Interviewer: The target is a bacterial twitching motility protein, with this sequence: MRKQEIDQILSQMLYAFDNVSDLNITVGKPFQVENSGQLVKVPLKPAISTITPFQSERLALNLINGDRRLTETLIKEGSCDLSYELDSGERFRVNIFSQSGNYSIVLRKLATDIPTIEQLNLPEAFGKMALEKMALFS

The starting minibinder is: MELTLEKLKKIFSNPEIMFKGTGFLLILKYYALSQPGEDLKEFIEFLKELREEYKKKAKDYPEGEKYQKDFDEGVKELIEELEEKLKKQ

Co-folded model of the target and the binder:
Amino acid sequence: MRKQEIDQILSQMLYAFDNVSDLNITVGKPFQVENSGQLVKVPLKPAISTITPFQSERLALNLINGDRRLTETLIKEGSCDLSYELDSGERFRVNIFSQSGNYSIVLRKLATDIPTIEQLNLPEAFGKMALEKMALFS
Amino acid sequence: MELTLEKLKKIFSNPEIMFKGTGFLLILKYYALSQPGEDLKEFIEFLKELREEYKKKAKDYPEGEKYQKDFDEGVKELIEELEEKLKKQ
């Protein structure tokens, strides 16, 4: 699965409704999002009625993008965390985890307005790492 | 559990395991990431045989044909990645 195909799926999910906070990928369910705190189905193009075990795995593999350490963590510990950025610039905190013998994926939209180093009184490089660690997924 | 090519062959020779579970693409990828380059040629041949065996047997299982495309595409992507890695040799 190419990055362009992944980004098209994620972008459709993110922009399906006005207040999407989380993207949910769970085997046996349609693609869903949390919109204003409510879990709702996303009508994808092309249409996908339910997520299969291999669809979820292929997506997880491509999000991990050959990182051996993340792959090992997911297999051995049953979950891993990473960051993902669309080519269009939207960013996510991604959690991949085992659920009922399959892999599930949750992507949380990261805020686009990250406080500046001046606002936090931190060195620029350190401040960026600290903000990412303080983001909602830690 | 130490993951070897022989163990993978045993797992994927069982059609009930082949069509029942999840995590098989991740396990195949993890094995590939754990191997020195010289052993990848044999693994690539195993993956090619696995694609053919899955297609052949998928018709005998209720969900087999439904999932065959996604599994086949996943294994194909892994083969292409590994073949590209070997081009440097």
């Amino acid at each position: 699965m190419r990055k362009q195909e992944i980004d098209q799926i994620l972008s459709q999910m993110l922009y399906a409704f006005d207040n999407v906070s989380d993207l949910n990928i769970t085997v046996g369910k349609p693609f869903q999002v949390e919109n204003s705190g409510q879990l709702v189905k996303v009508p994808l193009k092309p249409a996908i009625s339910t997520i299969t075990p291999f669809q979820s795995e292929r997506l997880a593999l491509n999000l991990i993008n050959g990182d051996r350490r993340l792959t090992e963590t997911l297999i051995k510990e049953g979950s891993c965390d990473l960051s993902y950025e669309l080519d269009s610039g939207e960013r996510f905190r991604v959690n991949i985890f085992s659920q009922s013998g399959n892999y599930s994926i949750v992507l949380r939209k990261l805020a686009t307005d990250i406080p500046t180093i001046e606002q936090l009184n931190l060195p620029e490089a350190f401040g960026k790492m600290a903000l990412e660690k303080m983001a909602l997924f830690s | 559990m130490e993951l070897t090519l022989e163990k993978l062959k045993k797992i994927f020779s069982n059609p009930e395991i082949m069509f029942k579970g999840t995590g098989f693409l991740l396990i195949l990828k993890y094995y590939a990431l754990s191997q020195p380059g010289e052993d990848l040629k044999e693994f690539i041949e195993f993956l090619k045989e696995l694609r053919e065996e899955y297609k052949k047997k998928a018709k005998d299982y209720p969900e087999g044909e439904k999932y065959q495309k996604d599994f086949d595409e996943g294994v194909k992507e892994l083969i292409e990645e590994l073949e590209e890695k070997l081009k440097k040799q």

Designer: Every structure and outcome here is computed rather than measured, with effects on binding judged from how the modelled interfaces score.

Interviewer: What do Lys66→Glu, Tyr67→His and Asp70→Trp do to the binder?

Designer: They make it a poorer predicted binder. Originally, Lys66 grazes the target's Thr50 and Thr52, Tyr67 lies against its Thr52, Pro53 and Phe54, and Asp70 hydrogen-bonds to Thr52 while touching Phe54. The variant has no reliable placement. Tryptophan may crowd this patch, but the mutations can't be judged separately, and the parent sequence stays.

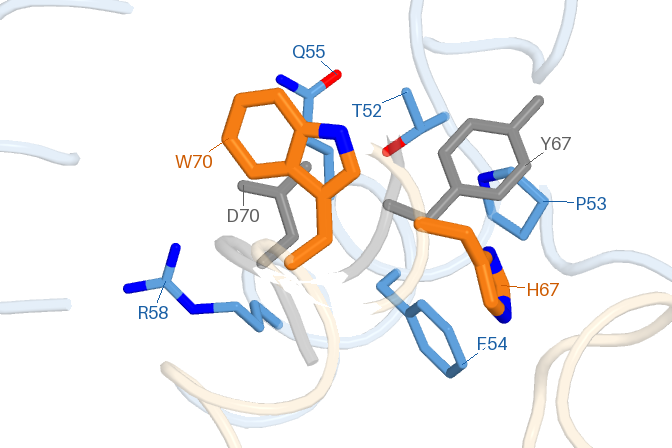
Asp70→Trp and Tyr67→His, overlaid on the earlier pose near target Thr52, Pro53 and Phe54, with old side chains gray, new ones orange and target residues blue. These views use one predicted model apiece and draw its polar contacts as dashes; only those that persist from model to model count as bonds in the text.

Interviewer: What about Glu2→Lys, Thr22→Asn and Tyr30→Phe?

Designer: The set is predicted to be harmless, without earning a place. Position 2 has no lasting target contact either way. Thr22 rests on the target's Gly101, and Asn22 makes a backbone-to-backbone hydrogen bond there. Phe30 loses tyrosine's hydrogen bond to target Glu72, but its ring still covers Thr71, Glu72 and Ile75.

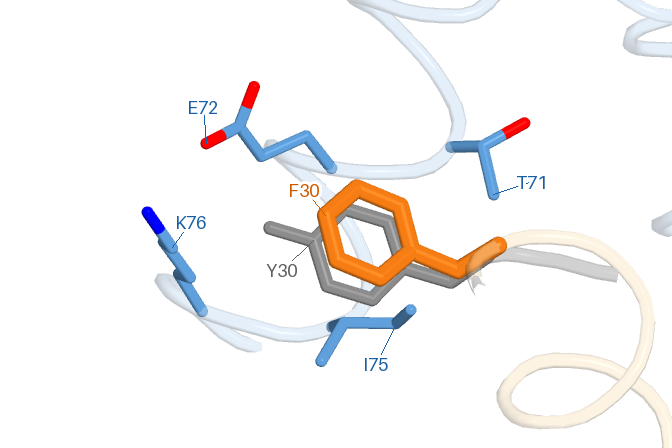
Tyr30→Phe beside target Thr71, Glu72 and Ile75.

Interviewer: And Thr22→Asn alone?

Designer: It is level with the parent sequence by the score, and isn't kept. Asparagine touches the target's Gly101 as threonine does. The backbone hydrogen bond doesn't reappear, so it seems an undependable feature of this mutation.

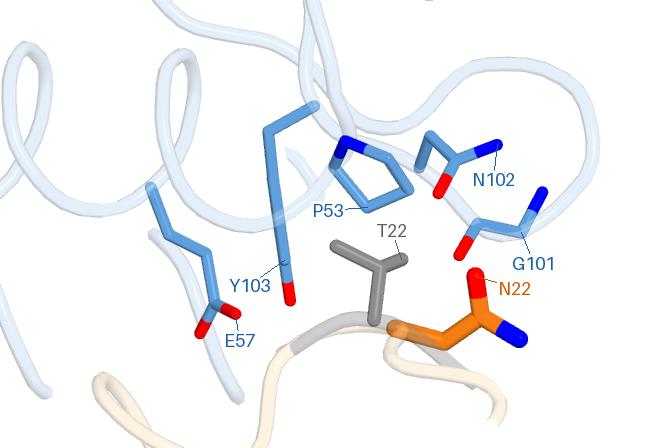
Thr22→Asn near target Gly101, Asn102 and Tyr103.

Interviewer: How do Leu33→Ser and Glu73→Gln fare?

Designer: They are predicted to be severely damaging and are dropped. Leu33 brushes the target's Gly66, Arg68 and Thr71, and Glu73 forms a salt bridge with its Arg58. Serine removes hydrophobic bulk and glutamine removes a charge. Either could matter, and the resulting complex is too uncertain to show which.

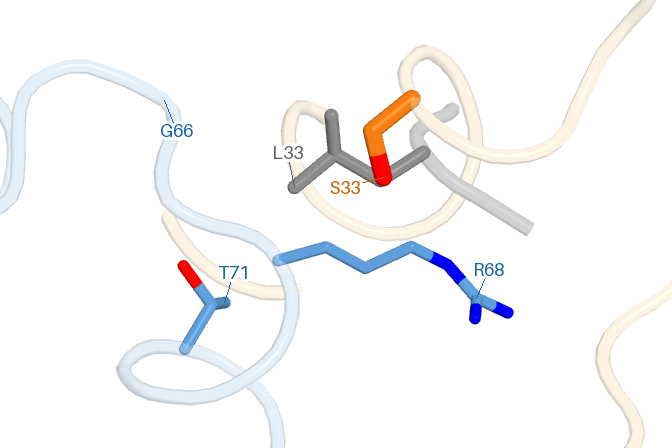
Leu33→Ser near target Gly66, Arg68 and Thr71.

Interviewer: What happens with Gly23→Leu?

Designer: It is predicted to impair binding, so glycine stays. Gly23 sits in a loop just before the binder's third helix, where its backbone hydrogen-bonds to the target's Glu57. With leucine, no convincing arrangement emerges. The turn may need glycine's flexibility, or lack room for a side chain.

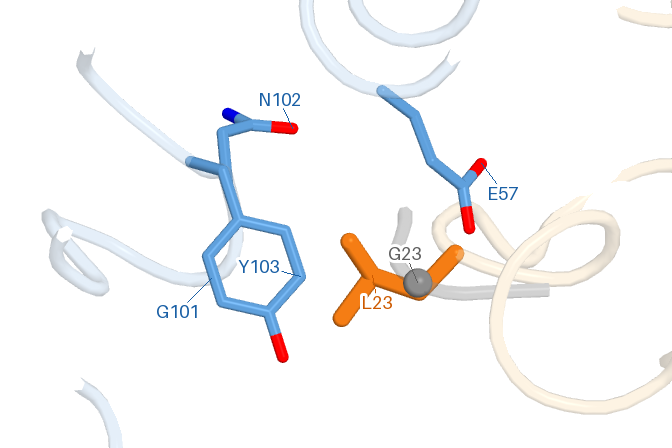
Gly23→Leu near target Glu57, Gly101 and Tyr103.

Interviewer: Take Leu26→Lys with Phe71→Leu.

Designer: That variant is far inferior by the score and is discarded. Leu26 bonds to the target's Glu57 through its backbone and nestles among Glu57, Leu61, Leu74, Ile75 and Tyr103. Phe71 meets target Phe54. The variant can't be placed with confidence. Burying a charge in that largely hydrophobic pocket is probably costly, though losing the ring at 71 may contribute.

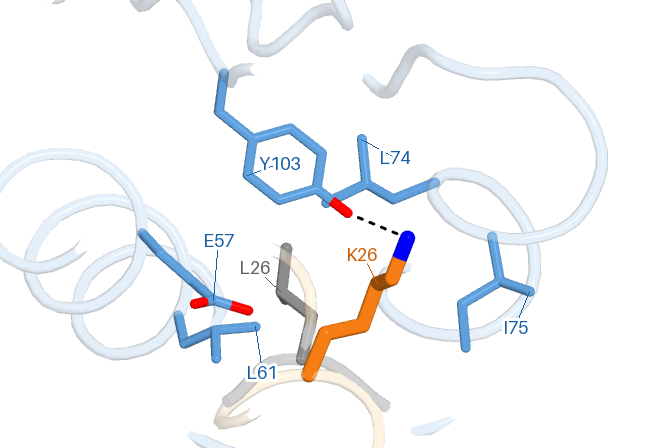
Leu26→Lys among target Glu57, Leu61, Leu74, Ile75 and Tyr103.

Interviewer: And Asp70→Ser with Phe71→Asn?

Designer: These are predicted to be very harmful, and the parent sequence stands. Both original residues, on the binder's fifth helix, touch the target's Phe54, and Asp70 also bonds to Thr52. Small polar replacements plausibly leave that ring poorly covered, but there is no trustworthy model of the new contacts.

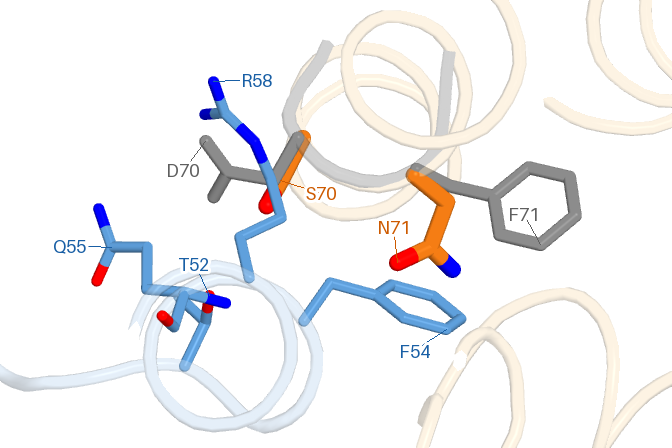
Asp70→Ser and Phe71→Asn, overlaid on the earlier pose near target Thr52 and Phe54.

Interviewer: What comes of Lys29→Met and Glu73→Phe?

Designer: A better predicted binder, which becomes the parent sequence. Methionine keeps lysine's contact with the target's Leu61, and an uncharged chain should suit that hydrophobic neighbor. Phe73 gives up the salt bridge and lies against target Arg58 instead, as aromatic rings often do with arginine. That salt bridge is evidently dispensable here, although neither mutation can claim the gain alone.

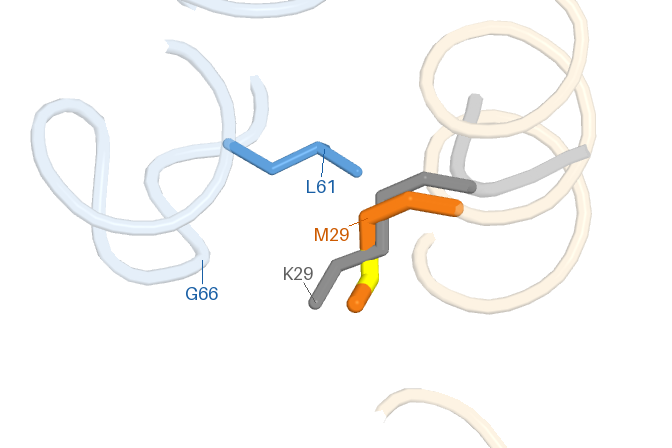
Lys29→Met near target Leu61 and Gly66.

Interviewer: From there, what do Phe73→Val and Glu77→Leu do?

Designer: They are predicted to impair binding greatly, so neither is retained. Phe73 leans on the target's Arg58. Glu77 forms a salt bridge with that arginine, and touches target Met1 and bonds to its backbone, though it sits near the like-charged Glu5. The variant has no dependable docking position, perhaps because Arg58 loses its aromatic and acidic partners together.

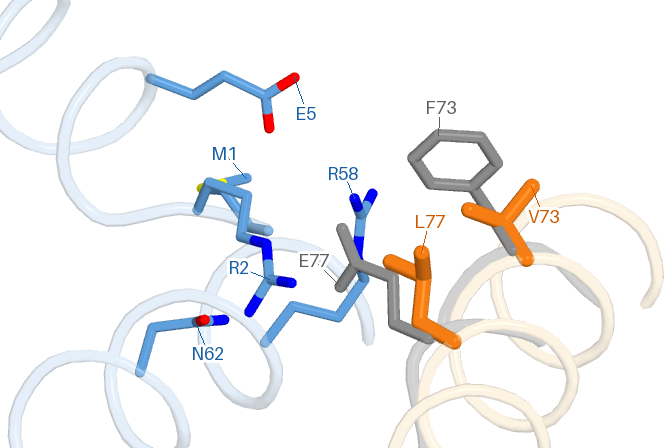
Glu77→Leu and Phe73→Val near target Met1, Glu5 and Arg58.

Interviewer: How about Phe24→Leu, Tyr30→Phe and Glu81→Trp?

Designer: Together they are predicted to be advantageous, and all are carried forward. Leu24 preserves the contact with target Phe54 and the backbone bond to Glu57. Phe30 again sheds the bond to target Glu72 while staying against Thr71, Glu72 and Ile75. Position 81 has no steady contact before or after. The contacts don't explain the gain.

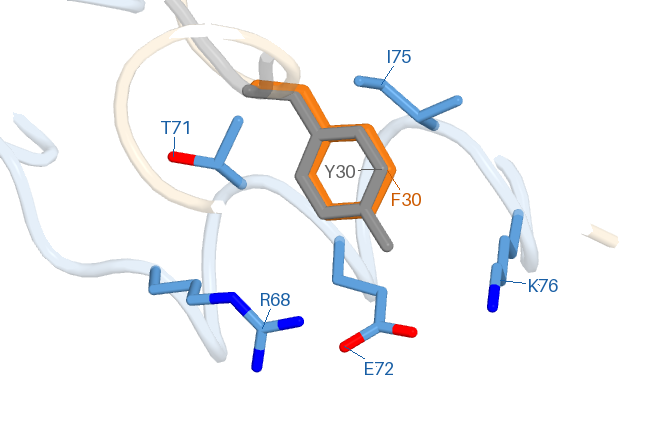
Tyr30→Phe beside target Thr71, Glu72 and Ile75.

Interviewer: What does Leu78→Gln do?

Designer: It gives a much better predicted binder and joins the parent sequence. Leu78 has no consistent target contact, and glutamine only skims the target's Leu61. Elsewhere, binder Phe30 now reaches target Arg68 and Trp81 reaches Gly66, while binder Leu26 loses its packing against Glu57 and Leu33 loses Thr71. I infer that the mutation shifts how the helices sit on the target.

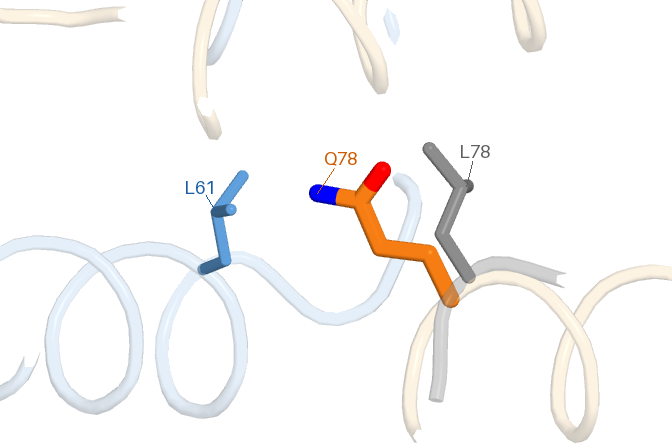
Leu78→Gln near target Leu61.

Interviewer: And Pro36→Lys?

Designer: It is predicted to be tolerated, with no gain to keep. Neither residue at this binder loop position engages the target, which probably explains why the added charge matters little.

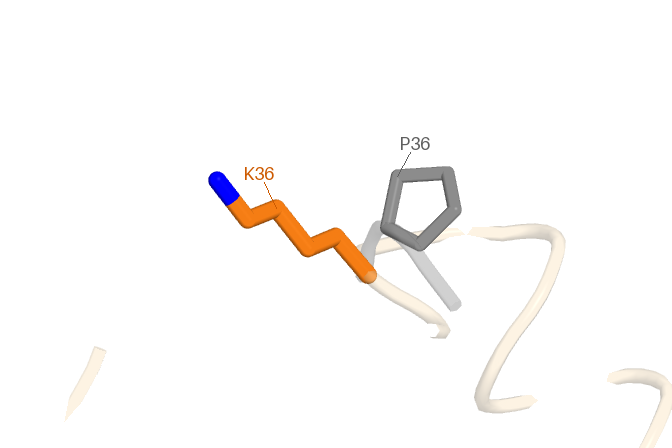
Pro36→Lys, with no target residue close enough to draw.

Interviewer: What is the effect of Asp70→Glu?

Designer: It is predicted to be harmful, so aspartate remains. Glutamate keeps the hydrogen bond to the target's Thr52 and the contact with Phe54, and adds packing against Thr52 and Gln55. However, binder Tyr67 loses target Pro53. The extra methylene may nudge the helix out of place, so touching more residues need not mean a better fit.

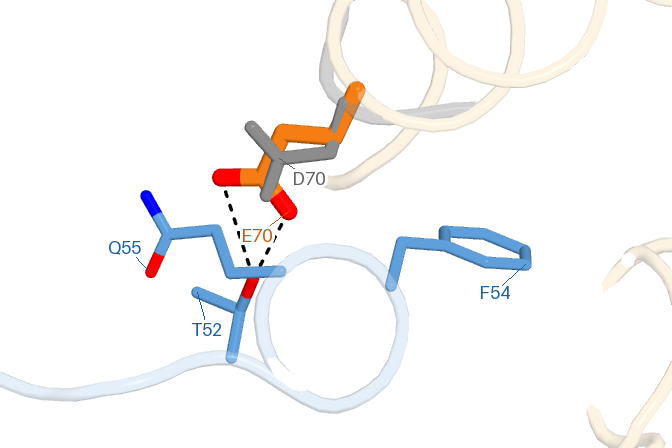
Asp70→Glu beside target Thr52, Phe54 and Gln55.

Interviewer: What about Asn14→Asp?

Designer: Predicted binding is essentially unchanged, and the mutation is left out. This binder loop position holds no contact with the target in either form. A hydrogen bond from binder Ser34 to target Arg68 disappears, apparently at little cost.

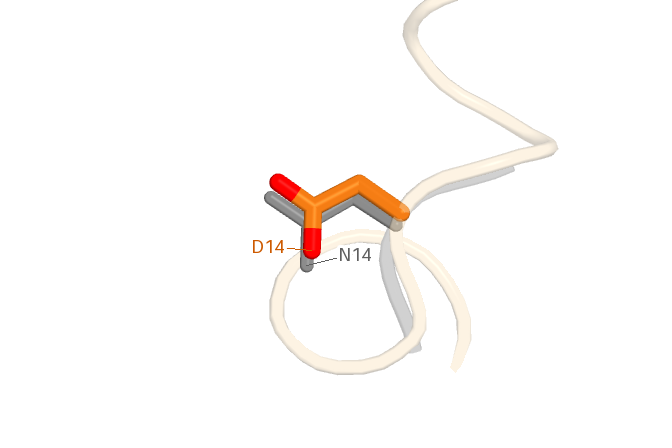
Asn14→Asp, with no target residue near enough to show.

Interviewer: How does Leu33→His turn out?

Designer: The result is a far poorer predicted binder, and leucine stays. Histidine keeps leucine's contacts with target Gly66 and Arg68 and adds Thr71. But the binder's neighboring Phe30 trades target Arg68 and Thr71 for Lys76, and Ser34 loses its bond to Arg68. A polar ring seems to disturb packing that leucine supports. The earlier serine variant also fits a hydrophobic preference here, though it carries another mutation.

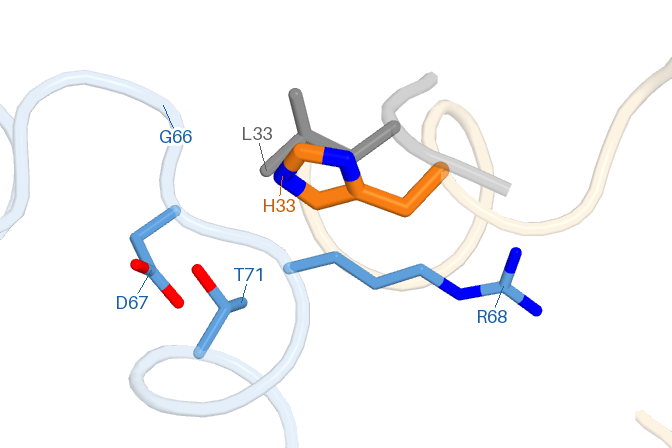
Leu33→His beside target Gly66, Arg68 and Thr71.

Interviewer: And Lys10→Glu?

Designer: The charge reversal is predicted to be harmless but isn't adopted. Position 10 is on the binder's first helix, and neither side chain makes a lasting contact with the target.

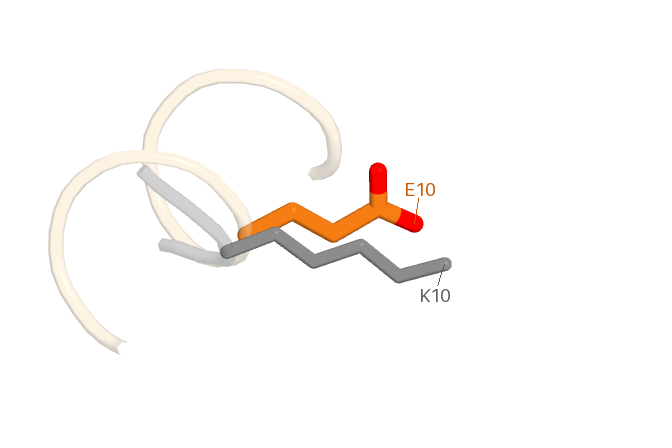
Lys10→Glu, with no target residue within drawing range.

Interviewer: What happens with Asp70→Asn?

Designer: It is predicted to be highly damaging, so the parent sequence holds. Asparagine still touches the target's Phe54 but loses the hydrogen bond to Thr52. Binder Tyr67 loses Thr52 and Pro53, and Ser34 loses Arg68, although Leu26 regains packing against Glu57. Since asparagine is about aspartate's size and glutamate shares its charge, the position appears to need both a carboxylate and a short reach.

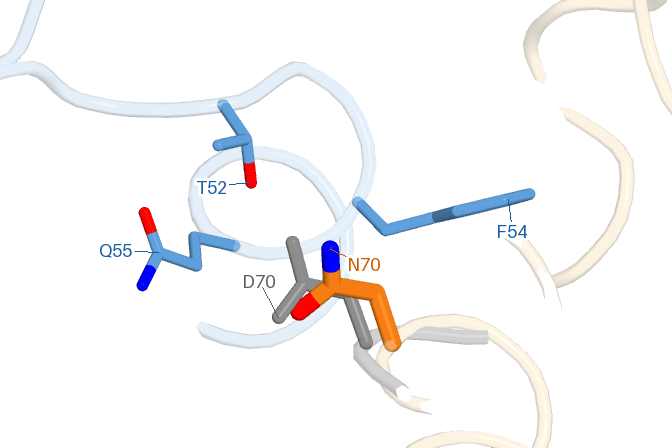
Asp70→Asn beside target Thr52, Phe54 and Gln55.

Interviewer: And Thr22→Asn with Tyr61→Asn?

Designer: The pair is about even with the parent sequence by the score and isn't taken up. Thr22 here hydrogen-bonds to the backbone of target Gly101, and asparagine keeps the contact without that bond. The binder's position 61, in a loop, has no steady target contact with either residue.

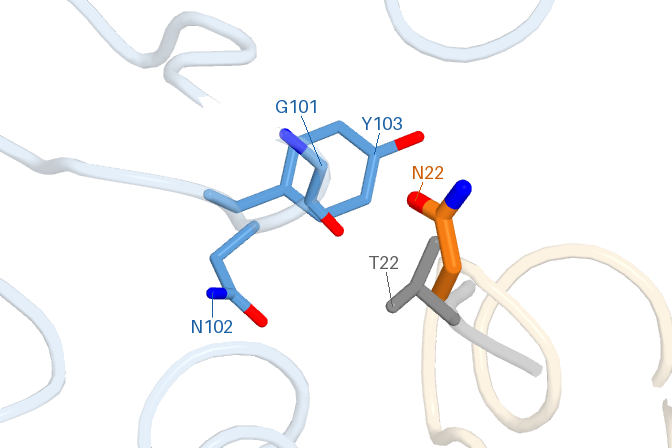
Thr22→Asn near target Gly101, Asn102 and Tyr103.

Interviewer: Which design comes out best overall?

Designer: The one carrying Phe24→Leu, Lys29→Met, Tyr30→Phe, Glu73→Phe, Leu78→Gln and Glu81→Trp. It is a far better predicted binder than the start, with a confidently modelled interface.

Its sequence is: MELTLEKLKKIFSNPEIMFKGTGLLLILMFYALSQPGEDLKEFIEFLKELREEYKKKAKDYPEGEKYQKDFDFGVKEQIEWLEEKLKKQ

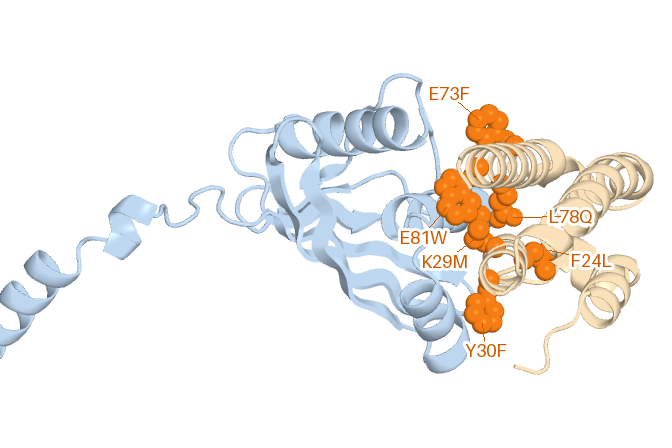
The whole final complex, with the target pale blue, the binder pale orange and side chains that differ from the start as orange spheres.

Interviewer: So what does this target want from a binder?

Designer: The predictions favor a binder whose backbone at positions 23 to 26 hydrogen-bonds to target Glu57, with glycine at 23. Hydrophobic side chains follow along that helix: Leu26 in the pocket of target Leu61, Leu74, Ile75 and Tyr103, Met29 on Leu61, Phe30 across Arg68, Thr71, Glu72 and Ile75, and Leu33 by Gly66 and Arg68.

They also favor surrounding target Phe54 with the binder's Leu24, Leu25, Tyr67 and Phe71, with aspartate at 70 bonding to Thr52. Target Arg58 is partnered by an aromatic ring at 73 and an acid at 77. Glutamine at 78 gives the clearest single predicted gain, apparently indirectly.

The modelled results argue against leucine at 23, histidine at 33, and lengthening or neutralizing Asp70. Less certainly, since these mutations come in pairs, they argue against charge at 26, losing the ring at 71, and stripping target Arg58 of both partners. Asparagine at 22, and the mutations at outlying binder positions 2, 10, 14, 36 and 61, make little predicted difference.